User: The target is a SnoaL-like domain-containing protein, and the binder is a nanobody, numbered sequentially along its chain.

Target sequence: MDTKTLIATYFEAFNAGQTDRMLDLLHDEVEHHVNEGQIRKGKDLFARFNAHMTECYRENLTDMVIFANEAGDRAAAEFVVNGTYLSTDEGLPPANGQTYRLPAGSFFTIRDGKISRVTTYYNLADWMRQVAG

Starting nanobody: QVQLQESGGGLVQPGGSLRLSCAASGSFFGFGAIGWYRQTPGNQRELVATIYLLDITKYADSLKGRFTISRENAENTVYLQMNSLKPEDTAIYYCKYSGPFRRGSPDSYWGQGTQVTVSS

Predicted starting complex, target first:
């Protein structure tokens, strides 16, 4: 599977709520670099993060553009997160069903045909203003 | 890790005012929420007020209007201004740091507490 197809499949699985498909695309040693957070290593921590996000948020990604380098070991994606804040994420303002639209970017490394790093960036202050009504 | 130190407690008459301070230090202070909680003997700690990133605030419904939480720019200090104090406000007041899970800081931290006594 070429790199752009791998990344597209990963995001299709995200939008379909298919966590097992997402995990199957990850390297066992995957690193998850969350926005302004600590690095998390391995599929178990990735799955726990995804479960937490699914509890607190419902998100659909649109306007996706995927890039890959010639060697196919690096990729990037630019997209928009369209979300609803369902359950309070501790340390952030209370949830009451607020909707938000958030431009975001993700960066990837690929090893042995699997995603070995997912790094995600977005403007947290922008999100805070949208949900803190 | 985050370290929290409360100050500003004391004895005050009903109708009086106090200002509590929570000085915070640590590698991730600016990412989470700082909240004030209070505890009376024999009871669990209850939320008083919380301040979030961008100085967004939330208060316990029964205390809204009498208590104000704030943070000074360029300071690692959160304040609780308590006005129109009543004997039922007598408690140990604790500050708490809550790091959001999505930012990779799932742990919370408590200060040692400061006593507020409102004597009739």
């Amino acid at each position: 599977m070429d790199t752009k197809t791998l990344i597209a499949t990963y995001f299709e699985a995200f939008n379909a709520g298919q966590t097992d498909r997402m995990l199957d695309l990850l390297h066992d040693e995957v690193e998850h670099h969350v926005n302004e957070g600590q690095i998390r290593k391995g599929k178990d921590l990735f799955a726990r993060f995804n479960a937490h996000m699914t509890e607190c948020y419902r998100e659909n990604l649109t306007d996706m553009v995927i890039f890959a380098n010639e060697a196919g070991d690096r990729a990037a994606a630019e997209f928009v997160v369209n979300g609803t804040y369902l359950s309070t994420d501790e340390g952030l303002p209370p949830a009451n069903g607020q909707t938000y639209r958030l431009p975001a970017g993700s960066f990837f490394t690929i090893r042995d045909g699997k995603i070995s790093r997912v790094t995600t960036y977005y403007n947290l202050a922008d999100w805070m203003r949208q949900v803190a009504g | 890790q985050v370290q929290l130190q409360e100050s500003g407690g004391g004895l005050v008459q009903p109708g009086g005012s106090l200002r509590l301070s929570c000085a915070a230090s640590g590698s991730f202070f600016g990412f989470g929420a700082i909240g004030w909680y209070r505890q009376t003997p024999g009871n669990q700690r209850e939320l008083v007020a919380t301040i979030y990133l961008l100085d967004i605030t939330k208060y316990a419904d029964s205390l809204k209007g009498r208590f104000t939480i704030s943070r000074e720019n360029a300071e690692n200090t959160v304040y609780l201004q308590m006005n129109s104090l009543k004997p039922e406000d007598t408690a140990i007041y604790y500050c708490k740091y809550s790091g959001p899970f999505r930012r990779g800081s799932p742990d919370s931290y408590w200060g040692q507490g400061t006593q507020v006594t409102v004597s009739s």

Every structure and binding outcome here comes from computation, not measurement.

The first variant is F101->A in the nanobody's CDR3. F101 packs against target F49 and H52, and its backbone hydrogen-bonds to target R40. What happens?

Advisor: The variant is predicted to bind worse. The model cannot place it confidently, so no new contacts can be described. In this design, the phenyl ring probably helps settle CDR3 against the target helix bearing F49 and H52.

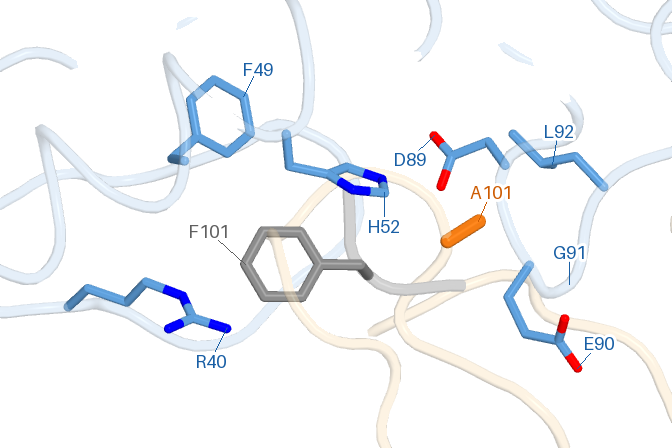
F101->A is shown near target R40, F49 and H52, with the old side chain gray, the new one orange and target residues blue. These views use one predicted model apiece and draw its polar contacts as dashes; only those that persist from model to model count as bonds in the text.

User: What about F101->N at that same site, paired with F31->M in CDR1, where F31 lies against target E36?

Advisor: The modelled interface deteriorates relative to the start. M31 still meets target E36, but N101 only grazes target R40. A small polar amide is a plausible poor substitute for the ring, though the methionine may share the blame.

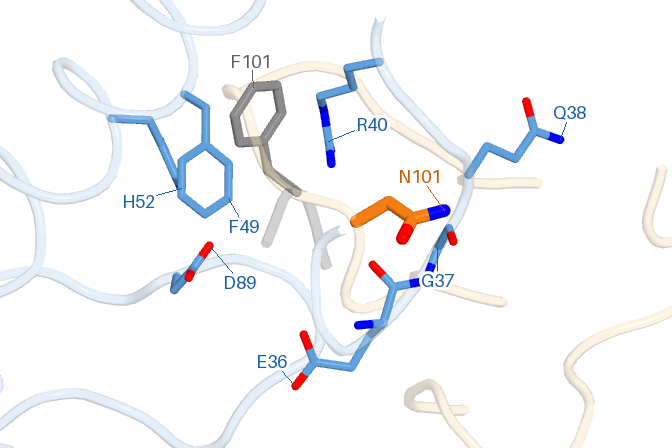
F101->N is shown with target R40, F49 and H52.

User: In CDR2, K58 rests on target P94. How does K58->R fare?

Advisor: It is expected to enhance affinity, and becomes the incumbent. R58 hydrogen-bonds to the backbone of target A132, near the C-terminus, while binder L54 picks up target R129. Arginine keeps the positive charge but offers longer reach and more hydrogen-bond donors, which probably suits an exposed backbone carbonyl.

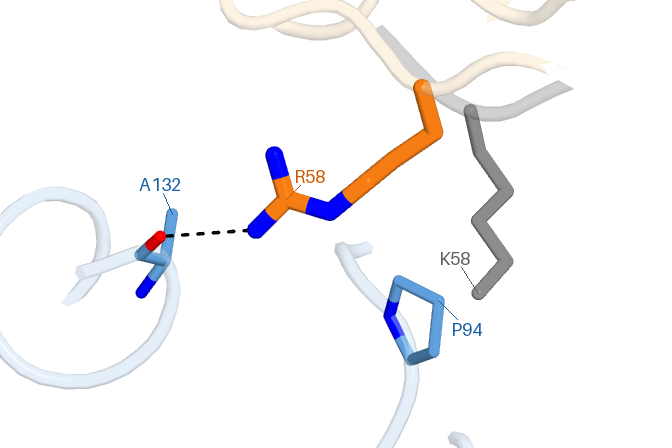
K58->R is shown with target P94 and A132.

User: A33 in CDR1 sits against target G91. What does A33->S do?

Advisor: The predicted effect is neutral, so the incumbent stays. S33 also touches target G91, and binder F101 loses its backbone hydrogen bond to target R40. Serine seems small enough to fit, without its hydroxyl finding a partner on the target.

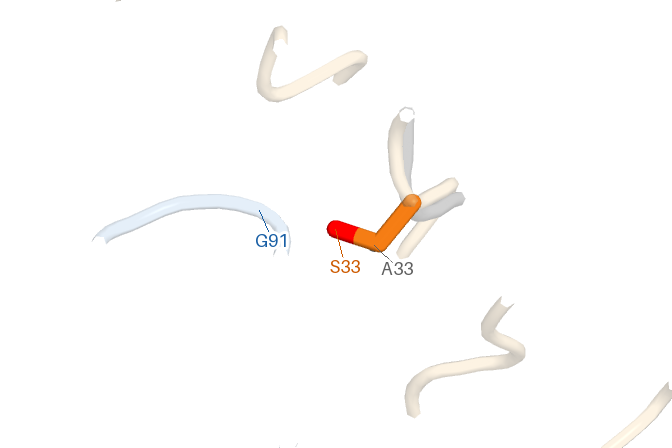
A33->S is shown beside target G91.

User: Next come F28->I in CDR1 and Y52->M in CDR2. F28 has no consistent target contact, while Y52 lies along the target loop from G91 to P94.

Advisor: This variant is predicted to bind far worse than the incumbent, and its placement becomes uncertain. Flat aromatic rings pack well against glycine and proline, so losing the tyrosine is the likelier cause. However, F28 might support the shape of CDR1, and the two mutations are not separated.

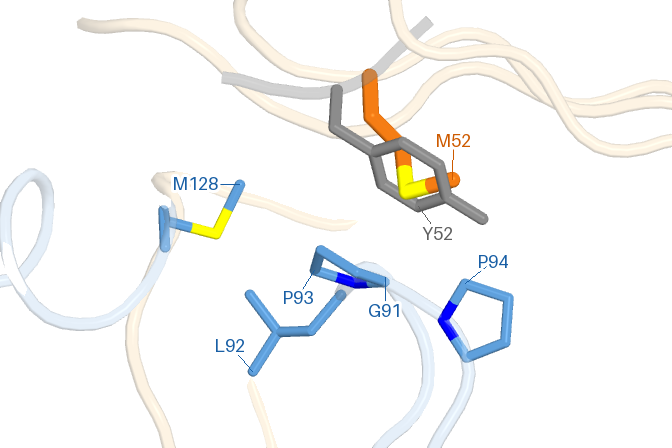
Y52->M is shown with target G91, L92, P93 and P94.

User: Now take F31->L with R103->F. F31 contacts target E36, and R103, in CDR3, leans on target L45.

Advisor: The modelled interface improves greatly, and both mutations pass into the new incumbent. L31 stays on target E36, while F103 packs on target L92 and L124. Binder F101 shifts too, gaining target C56 and moving its backbone hydrogen bond from target R40 to D89. Binder L54 trades target R129 for M128.

A hydrophobic ring between two leucines, apparently reseating CDR3, is an attractive explanation, but the contribution of L31 cannot be separated from it.

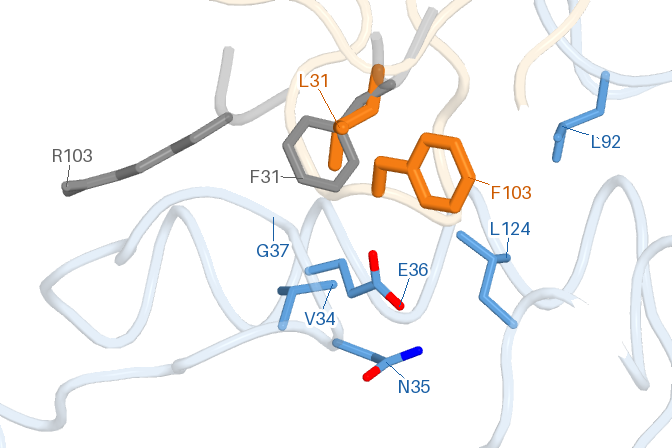
R103->F and F31->L are shown with target E36, L92 and L124, the old binder overlaid on the new pose.

User: Suppose A33->S is combined with S98->A in CDR3. A33 touches target G91, and S98 touches target E90.

Advisor: The predicted effect is positive, making this the incumbent. S33 and A98 keep the same partners, and binder K96 regains a salt bridge to target E90 that the starting design had. Removing the hydroxyl at 98 may let that glutamate settle against the lysine. The earlier neutral result for A33->S points toward S98->A, but it comes from a different background, so the credit is uncertain.

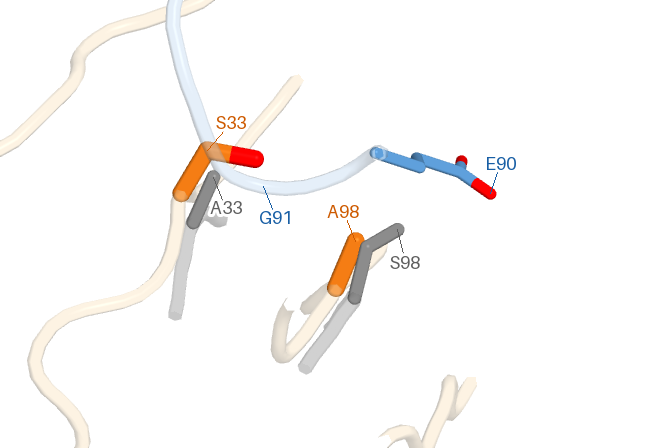
S98->A and A33->S are shown with target E90 and G91.

User: What does F101->A do in this incumbent? F101 now packs on target H52, C56 and D89, with a backbone hydrogen bond to D89.

Advisor: Here it is predicted to be neutral, and the incumbent keeps F101. A101 retains target H52 and the bond to D89, which needs no side chain. Binder P106 also reaches target H52, and binder R102 hydrogen-bonds to target Y57 and Y100.

The same mutation is predicted to harm the starting design, so the ring's value depends on context. With F103 present, CDR3 may have enough support without it.

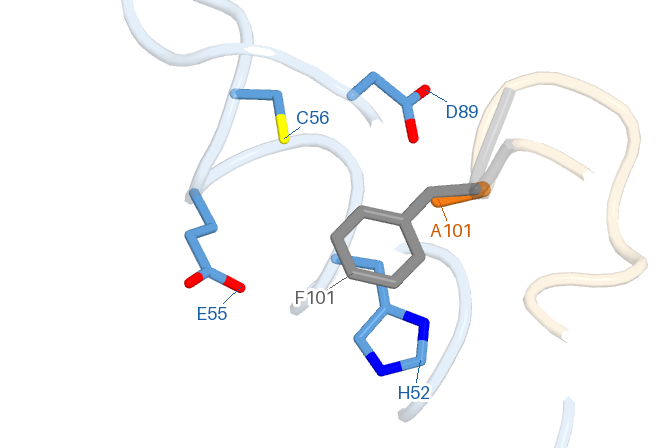
F101->A is shown with target H52, C56 and D89.

User: And F101->A together with L53->P? L53, in CDR2, packs on target L124, and F101 has the contacts just described.

Advisor: Predicted binding is essentially unchanged, so neither is adopted. P53 meets target L92 and M128 instead, and A101 again keeps target H52 and the bond to D89. Since F101->A alone is neutral, proline appears tolerated, perhaps because its nonpolar ring finds other hydrophobic partners nearby.

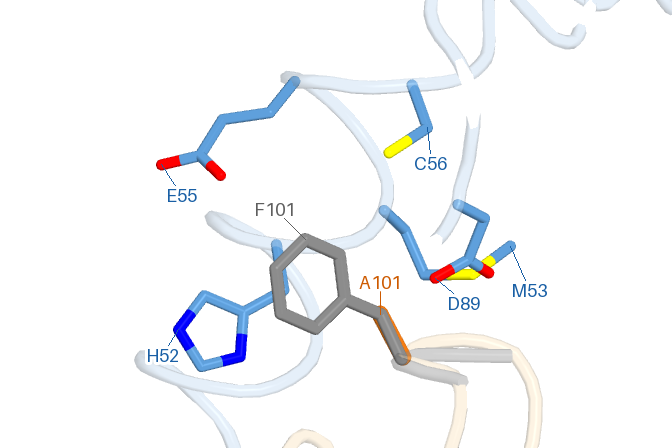
F101->A is shown among target H52, M53, C56 and D89.

User: Another pairing is F101->A with I56->V. F101 is as before, and I56, in CDR2, touches target M128 and A132.

Advisor: The modelled interface holds steady, and the incumbent stands. V56 keeps target A132 but no longer reaches M128, while A101 behaves as it does alone. The extra carbon of isoleucine seems to contribute little at this end of the target helix.

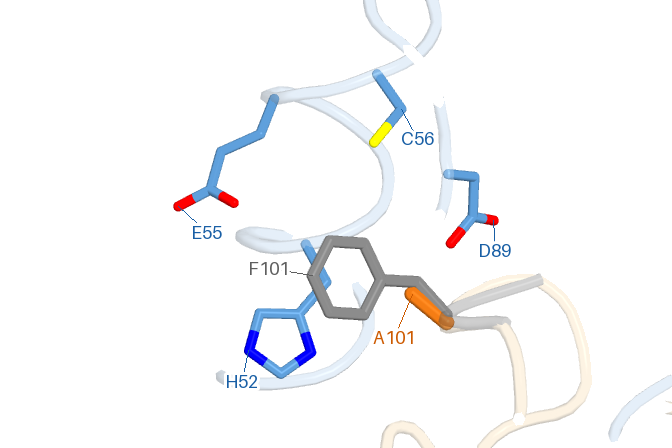
F101->A is shown near target H52, E55, C56 and D89.

User: Consider G99->S with R102->H, both in CDR3. G99 only brushes target E90. R102 packs on target M53, Y57, L92 and W127, forms a salt bridge with E59, and hydrogen-bonds to Y122 and, through its backbone, D89.

Advisor: The predicted effect is strongly negative. H102 packs on target F49, M53 and Y57 and hydrogen-bonds to D89, but the links to E59, Y122, L92 and W127 disappear. S99 still hardly meets target E90, and binder F101 slides from target C56 and D89 toward R40 and R48.

Histidine is shorter and mostly uncharged, so it probably cannot span a nonpolar pocket and pair with a glutamate as arginine does. The serine may add to the loss.

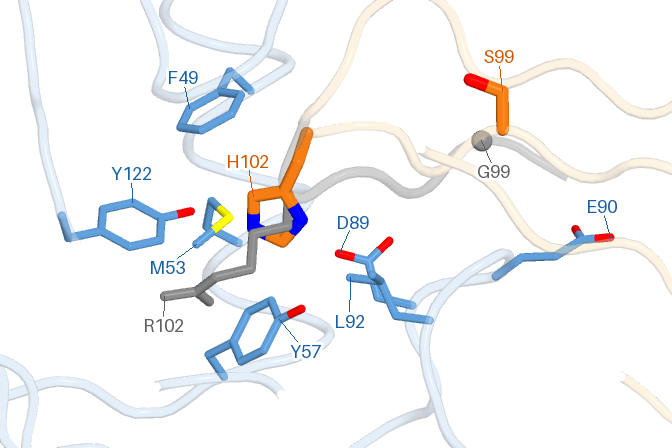
R102->H and G99->S are shown with target M53, Y57, D89, E90 and Y122.

User: How about A98->T with P100->G? In CDR3, A98 contacts target E90, and P100 rests on target G91 and L92.

Advisor: Together they are expected to reduce affinity sharply. T98 touches target E90 and G91, but G100 gives up the proline's packing and only skims E90. Glycine removes both a nonpolar surface and a backbone restraint, which could loosen CDR3. The branched threonine might also crowd the target loop.

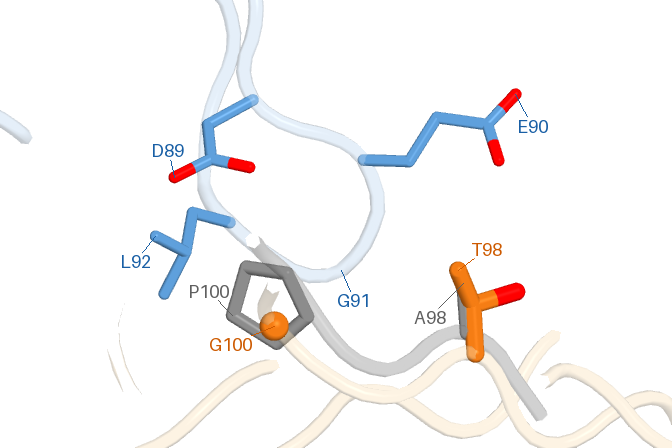
P100->G and A98->T are shown with target D89, E90, G91 and L92.

User: What of G99->E with F103->W? G99 has only a glancing contact with target E90, and F103 packs on target L92 and L124.

Advisor: The modelled interface deteriorates markedly. W103 keeps both leucines, adds target E36 and forms a backbone hydrogen bond with target Q38. Yet binder F101 loses target C56 and D89, bonding to R40 again, and E99 makes little contact.

New contacts evidently need not improve the predicted fit. The larger indole may displace CDR3, or the glutamate may distort it and repel target E90.

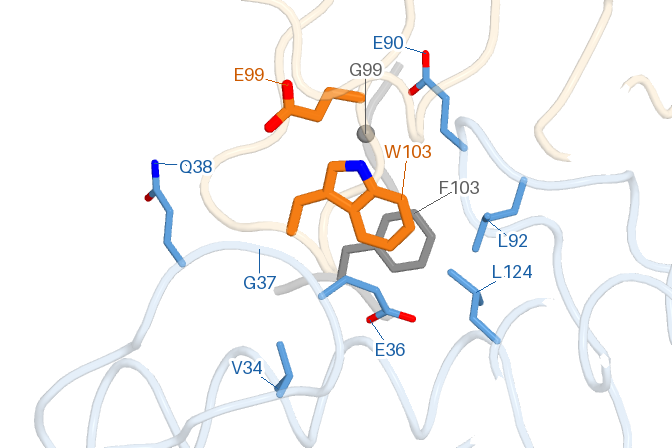
F103->W and G99->E are shown with target E36, Q38, E90, L92 and L124.

User: What does G99->S do by itself, given how lightly G99 touches target E90?

Advisor: It is predicted to be deleterious. S99 brushes target E90 just as lightly, and binder F101 loses target C56. Direct contacts explain little here, but the loop may need a backbone shape that favors glycine, which would fit every variant at 99. The loss is smaller than with R102->H included, suggesting that the histidine carries its own cost.

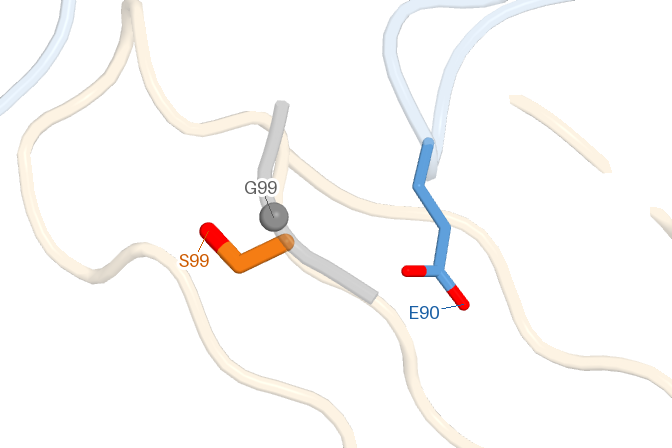
G99->S is shown beside target E90.

User: Then there is F101->G with S105->E in CDR3. F101 lies against target H52, C56 and D89, bonding to D89 through its backbone, while S105 scarcely reaches target Q38.

Advisor: The variant is predicted to bind about as well as the incumbent, which is retained. G101 keeps only the backbone bond to target D89, and E105 forms salt bridges with target R40 and R48. These may offset the lost packing, or both changes may matter little, since exposed salt bridges often barely repay the cost of shedding water.

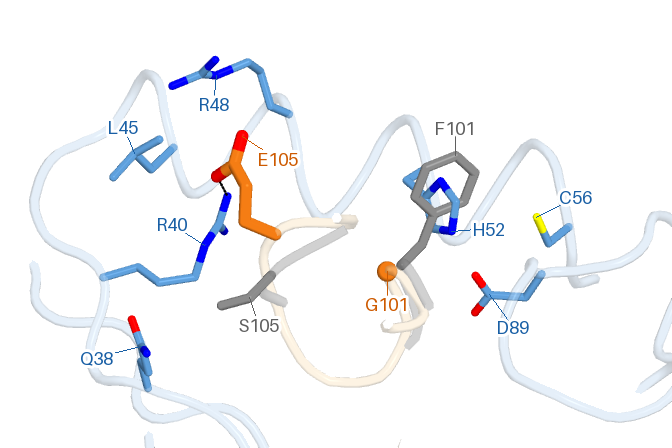
F101->G and S105->E are shown with target R40, R48, H52 and D89.

User: Which design comes out best overall?

Advisor: The incumbent carrying F31->L, A33->S, K58->R, S98->A and R103->F. It has a confidently modelled interface and is predicted to bind far better than the start.

Final nanobody: QVQLQESGGGLVQPGGSLRLSCAASGSFFGLGSIGWYRQTPGNQRELVATIYLLDITRYADSLKGRFTISRENAENTVYLQMNSLKPEDTAIYYCKYAGPFRFGSPDSYWGQGTQVTVSS

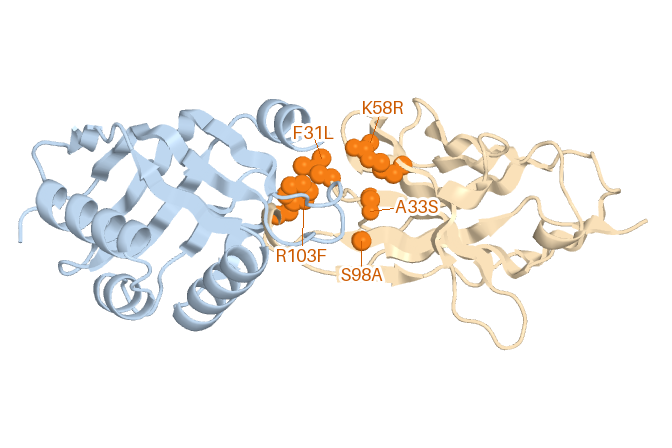
The final complex has the target in pale blue, the binder in pale orange and side chains that differ from the start as orange spheres.

User: What does this target want from a binder?

Advisor: The predictions favor a binder that grips the target's D89 to P94 loop and the hydrophobic surface beside it. In CDR3, they favor a long, positive R102 reaching target E59 and Y122, and a phenyl ring at 103 against target L92 and L124. Glycine at 99 and proline at 100 appear to shape that loop, with a small A98 and a positive K96 beside target E90.

In CDR2, they favor an aromatic Y52 on the target loop, nonpolar residues at 53, 54 and 56 along the helix around target L124 and M128, and R58 bonding to the backbone of target A132. Positions 53 and 56 tolerate some change, as does 101 in the improved design, where its backbone bond to target D89 persists without the ring.

The clearest thing to avoid is a side chain at 99. Shortening R102, enlarging F103 or A98, and removing the rings of Y52 or P100 also look risky, although each of those warnings rests on a paired mutation.